The binder covered a β-sheet surface of an AP2 domain-containing protein, where an exposed strand edge ran beside a patch of tryptophan, methionine and cysteine side chains ringed by polar groups.

Target sequence: MHKTAAGEKRKALQKTARDLSRDARALQKAAKHLPAARQEAQRLHGEADAALAEAEALKLQARVEDLTVWRMEKVKRTRKGTRTYSYWMACWREGDRTRNVHLGSTGKMDAEGARRKAREMKAEALGS

Starting minibinder, 64 residues: EPPLQMSFTVKSLDQAKKAIESMGRQAKGVGNFEVTFTLTDLSDEEIEEVKKMMQEEMKELWSQ

Folding the sequences together gives this model.
Amino acid sequence: MHKTAAGEKRKALQKTARDLSRDARALQKAAKHLPAARQEAQRLHGEADAALAEAEALKLQARVEDLTVWRMEKVKRTRKGTRTYSYWMACWREGDRTRNVHLGSTGKMDAEGARRKAREMKAEALGS
Amino acid sequence: EPPLQMSFTVKSLDQAKKAIESMGRQAKGVGNFEVTFTLTDLSDEEIEEVKKMMQEEMKELWSQ
Repeated sequence: MHKTAAGEKRKALQKTARDLSRDARALQKAAKHLPAARQEAQRLHGEADAALAEAEALKLQARVEDLTVWRMEKVKRTRKGTRTYSYWMACWREGDRTRNVHLGSTGKMDAEGARRKAREMKAEALGS
Repeated sequence: EPPLQMSFTVKSLDQAKKAIESMGRQAKGVGNFEVTFTLTDLSDEEIEEVKKMMQEEMKELWSQ
């Protein structure tokens, strides 16, 4: 599995939410004899919920970013020299299957453009 | 920071297999990499086989 920026952020938010929920439960126990702790427990539960909501919002982005862009060059020999034909390719997983798609010529897009197109194609495939 | 960049030139399916396996070893645990395969003296059928080998290696990388 490839690490992605969105995926790492999602994991960090999930950990933050777990830690906040643990602290909130401890404060809830203390509320038996410190009633003010109940309000702080509720605040921490709210923060945990917000962290989980943010983590869920990153789920699709993390999945879409989990792909590999690679370049294939074909070299053809001619009497006057060689010609090189160069294409961007992308590969990603959809369930049990692996997709391998042709993105276009390297003359029409750079590596970042290829990644953007691959993310768009994967997002469309996942959204249908 | 730029991604790990790898480039392989191959003139046979045997060389392609070795190059793809080397790519897999270098990419293991790497979150961002770029790779180029330059295919020389391969038939169209052999090029399609290279695409299949690459697809299988990526599947293995993702099963980690």

All structures and binding effects described here were computed, and none was measured.

In the starting model, the binder's second strand paired with the target backbone at R71, E73 and V75, while its second helix lay across target W70, M72, M89, C91 and T98. Each candidate was made from the current lead, initially this design, and compared with it.

The first candidate combined K51W and W62N, and its predicted affinity was lower. In the binder's helix, W51 exchanged the lysine's contact with target M72 for W70 and N100. N62 formed hydrogen bonds to target M1, H2 and T68 but gave up the tryptophan's packing against C91, W92 and T98. Either replacement could have been responsible, and neither was kept.

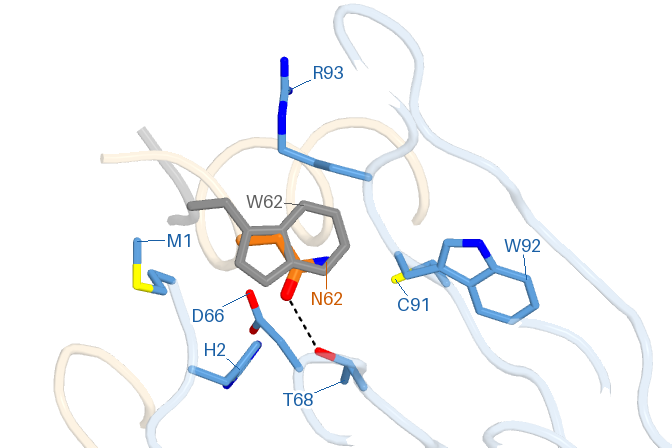
W62N is shown with target M1, H2, D66, T68, C91, W92 and R93, with the old side chain in gray, the new one in orange and target residues in blue. Only one of the repeated predictions is pictured each time, with dashes for its possible hydrogen bonds; the description keeps to bonds found in a majority of the models.

L61P with S63E left predicted affinity about the same. At the end of the binder's helix, L61 had only grazed target M1, whereas P61 rested against target R93. Position 63 found no steady partner as serine or glutamate. The current lead stood.

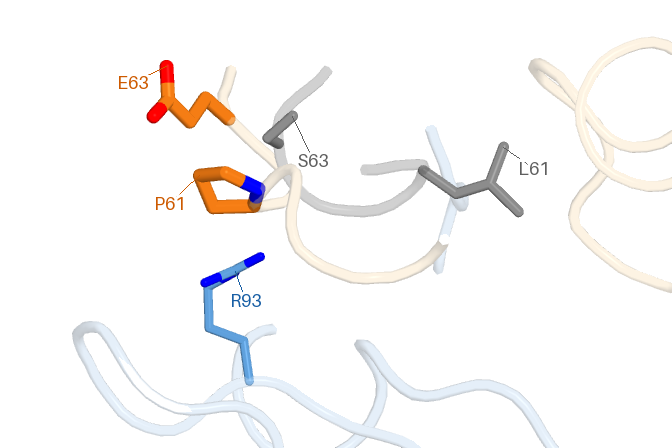
L61P and S63E appear near target R93, with the old binder laid onto the new pose.

W62S alone brought no appreciable predicted change and was not retained. The tryptophan had touched target H2, C91, W92, R93 and T98, and serine kept only R93. The broad footprint of the indole ring therefore seemed to add little net binding, which cast suspicion on K51W in the earlier pair.

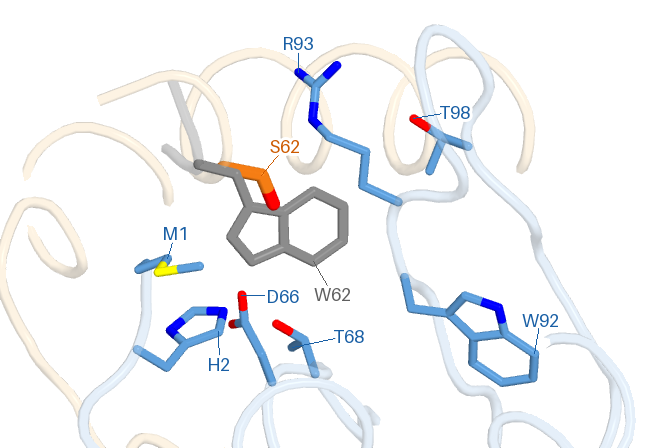
W62S is shown among target M1, H2, D66, T68, W92, R93 and T98.

Pairing G31N with L39W produced a large predicted loss. Binder G31, in a loop, had brushed target H2 and K3, while L39 had leaned on target M72 and made backbone hydrogen bonds to E73 and V75. The candidate could not be placed reliably, so its contacts were unknown. Tryptophan may have crowded the paired strands, or the loop may have needed glycine's flexibility.

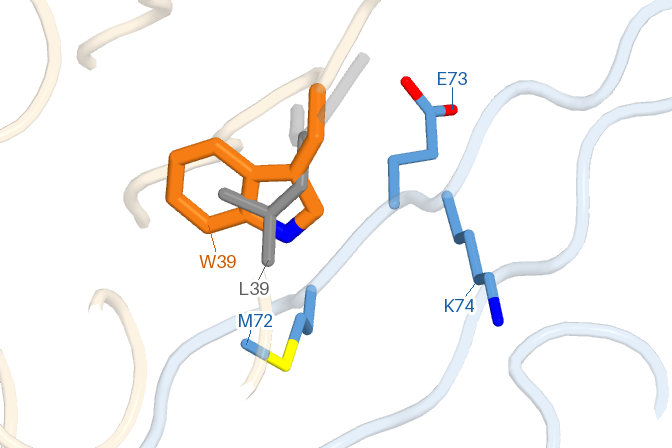
L39W is drawn beside target M72, E73 and K74.

With Q55I and W62G, predicted affinity was lower, and the binding geometry was again uncertain. Binder Q55 had donated a hydrogen bond to the backbone of target T98, which an isoleucine side chain cannot do. Glycine removed the ring at position 62 and may also have loosened the helix end. Both replacements were dropped.

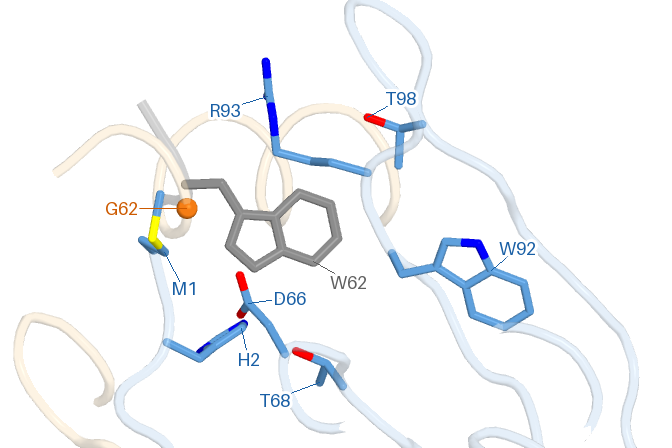
W62G is shown with target M1, H2, D66, T68, W92, R93 and T98.

The single replacement M54F gave a predicted gain and became the current lead. From the binder's helix, methionine had touched target W70; phenylalanine kept that contact and reached C91 as well. Neighbouring binder Q55 also settled against target N100. A rigid aromatic ring plausibly covered this nonpolar patch more fully than a flexible thioether chain.

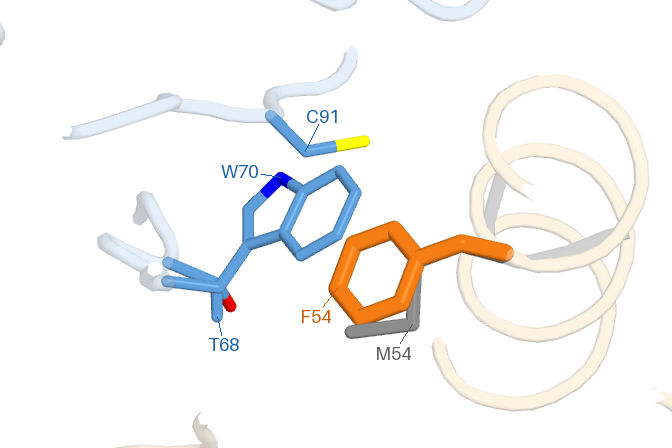
M54F appears with target T68, W70 and C91.

I47T and K51R together were neutral in predicted affinity and were not carried forward. Threonine preserved the contacts with target M72 and K74. Arginine left target M72 and Y87 for W70 and hydrogen bonds with N100, while staying against M89. A salt bridge formed between binder D44 and target K74 as another, between binder D41 and target R77, disappeared. These exchanges may have cancelled out.

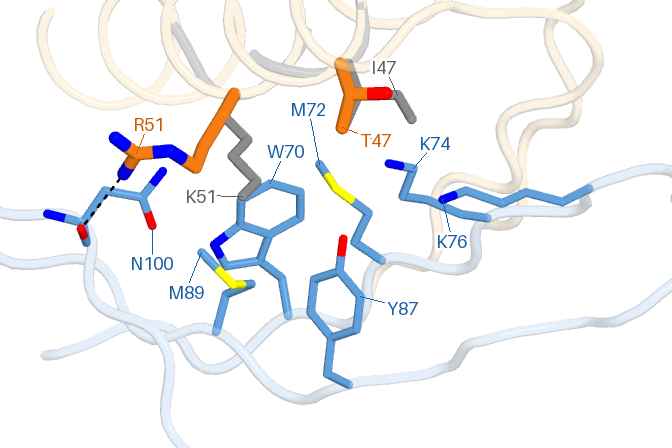
K51R and I47T are shown with target W70, M72, K74, K76, Y87, M89 and N100.

For K51Y with S63T, the result was a predicted loss. Tyrosine lay against target W70, M89 and N100 and bonded to the N100 backbone, but binder Q55 lost its hydrogen bond to target T98. T63 scarcely reached target M1. Arginine had made similar contacts without evident cost, so this result and the earlier K51W pair suggested that a bulky ring suited position 51 poorly.

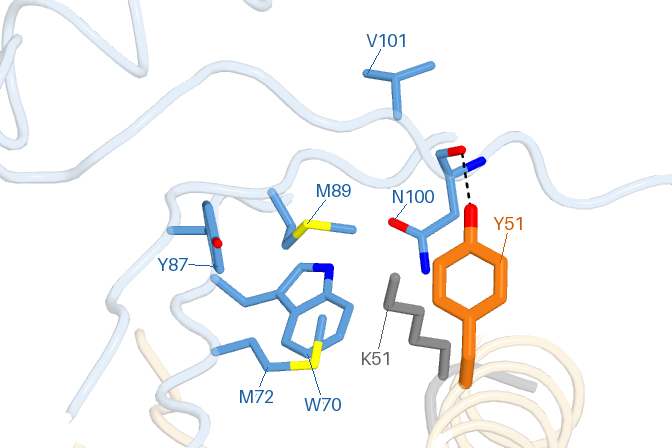
K51Y is drawn among target W70, M72, Y87, M89, N100 and V101.

Predicted affinity was higher with T40I and Q55E, and both entered the current lead. Isoleucine sat on target V75 as threonine had, offering a more nonpolar surface, and adjacent binder D41 gained hydrogen bonds to the target backbone at V75 and R77. E55 still lay against target T98 and N100, but its hydrogen bond went to N100 instead of the T98 backbone. Longer strand pairing, the new polar contact or both could have supplied the benefit.

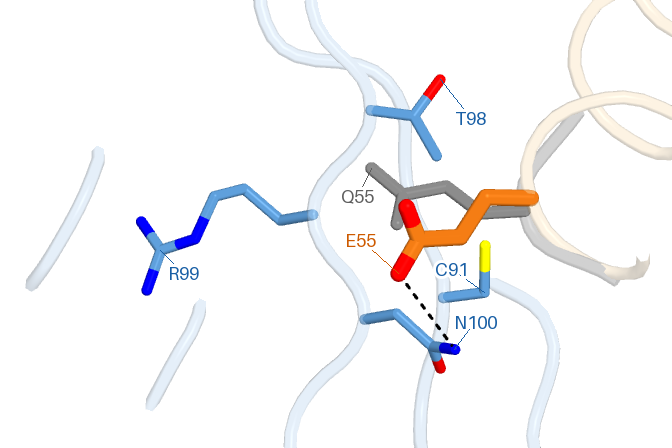
Q55E is shown beside target C91, T98, R99 and N100.

A candidate bearing K51P and K59R roughly matched the current lead in predicted affinity and was set aside. Proline kept the contacts with target M72 and M89, adding W70 and a backbone hydrogen bond to N100, while binder E55 lost its own bond to N100. Position 59 remained at the fringe, near target T98. Proline usually strains a helix, and the added packing may have offset that cost.

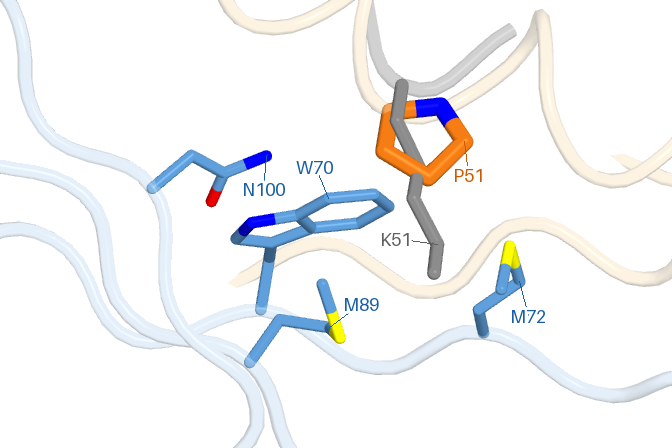
K51P appears with target W70, M72, M89 and N100.

E1K with W62F made little predicted difference, leaving the current lead in place. The binder's first residue had no lasting target contact in either form. Phenylalanine retained the tryptophan's contacts with target C91, W92, R93 and T98 and added M1 and H2, while binder E55 again lost its bond to target N100. As with serine, position 62 appeared tolerant.

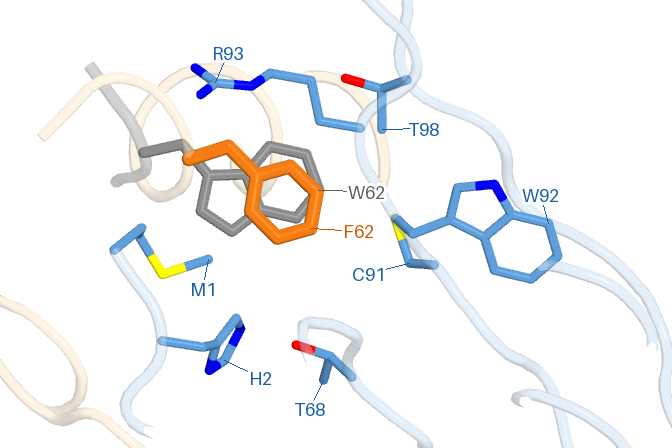
W62F is shown among target M1, H2, T68, C91, W92, R93 and T98.

After T36Q, predicted affinity was essentially unchanged, and threonine stayed. On the binder's strand, T36 had rested against target R71 and E73. Glutamine gained a hydrogen bond to R71 but lost touch with E73, apparently an even trade.

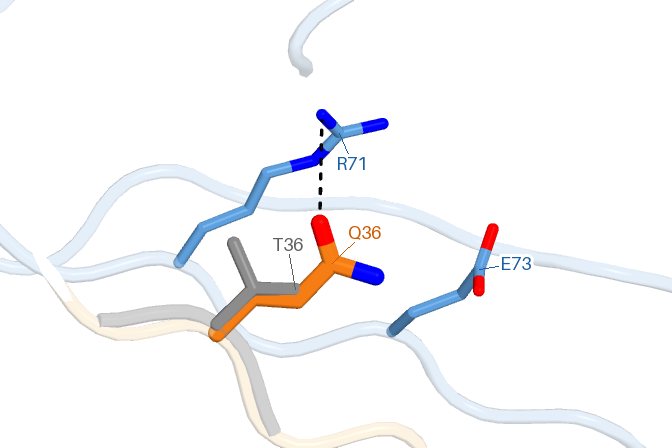
T36Q is drawn with target R71 and E73.

T36E and D41L gave a much lower predicted affinity. E36 formed a salt bridge with target R71 but also brought its negative charge close to target E73. In the binder's loop, L41 kept the backbone bond to target V75 and touched K76 and R77, but lost the aspartate's salt bridge and hydrogen bond to R77. Charge repulsion and the loss of those polar contacts were both plausible causes.

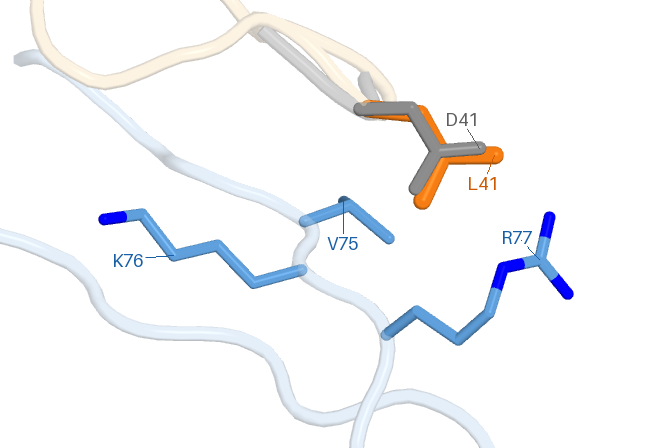
D41L is shown beside target V75, K76 and R77.

Combining E34T with F54I led to a predicted loss. Binder position 34 had no steady target partner before or after, whereas I54 held target W70 but no longer reached C91. Binder I47 also slipped off target M72. Although the pair did not isolate position 54, the result agreed with the earlier advantage of phenylalanine, which was kept.

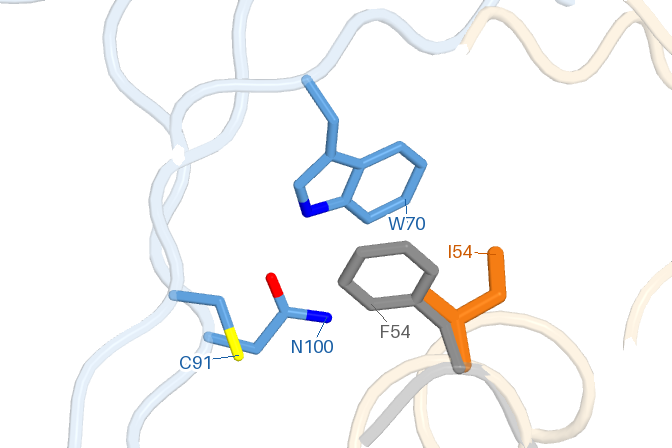
F54I appears with target W70, C91 and N100.

V35P with L39F yielded a predicted gain and became the current lead. P35 added packing against target W70 and preserved the backbone bond to R71, as proline can through its carbonyl oxygen. F39 had the same partners as leucine, resting on target M72 and pairing with E73 and V75. Binder L42 gained a backbone bond to target K76, while binder I47 and K51 lost contact with M72 and M89, respectively. The strand may have fitted more closely, but neither replacement could be credited alone.

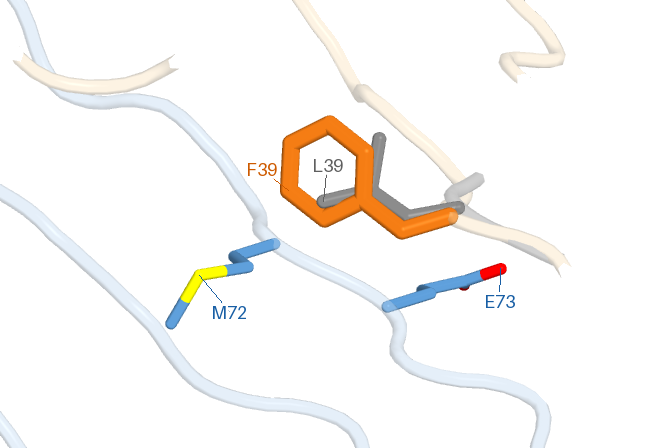
L39F is shown with target M72 and E73.

I40V left predicted affinity level, and isoleucine was retained. Both β-branched side chains lay against target V75, so the extra carbon of isoleucine seemed to matter little.

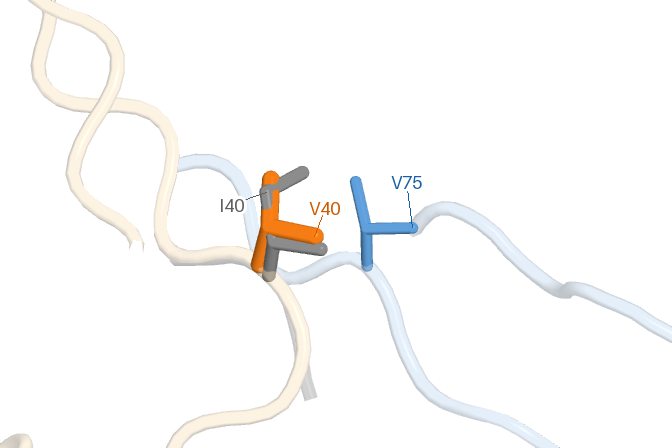
I40V is drawn beside target V75.

The best design of the series carried V35P, L39F, T40I, M54F and Q55E. Its predicted affinity was far higher than that of the start, and its interface was modelled with confidence.

Final sequence: EPPLQMSFTVKSLDQAKKAIESMGRQAKGVGNFEPTFTFIDLSDEEIEEVKKMFEEEMKELWSQ

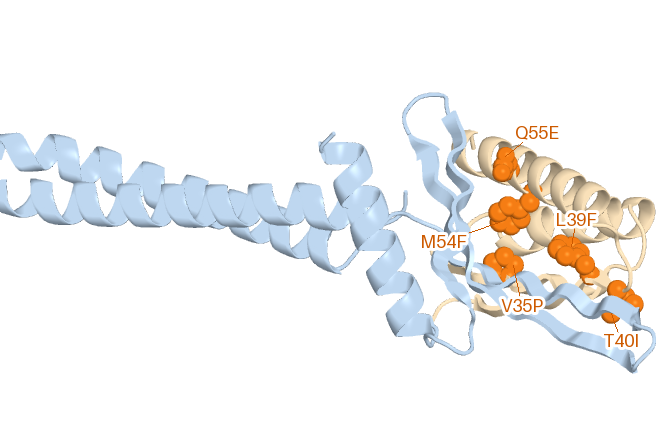
The whole final complex is shown with the target in pale blue, the binder in pale orange and the side chains that differ from the start as orange spheres.

Overall, the predictions favored a binder whose backbone at positions 35, 37, 39 and 41 paired with target R71, E73 and V75. Along that edge they preferred proline at 35 together with phenylalanine at 39, and accepted isoleucine or valine at 40 and an uncharged polar residue at 36, with aspartate kept at 41 near target R77. On the helix, the clearest preference was phenylalanine at 54, spanning target W70 and C91. Glutamate at 55, beside target N100, was favored in company with I40, while position 62 tolerated both serine and phenylalanine.

The features to avoid were inferred from paired replacements and were therefore less certain: large aromatics at 51, isoleucine at 54, tryptophan at 39 with asparagine at 31, isoleucine at 55 with glycine at 62, and an acid at 36 combined with a nonpolar residue at 41.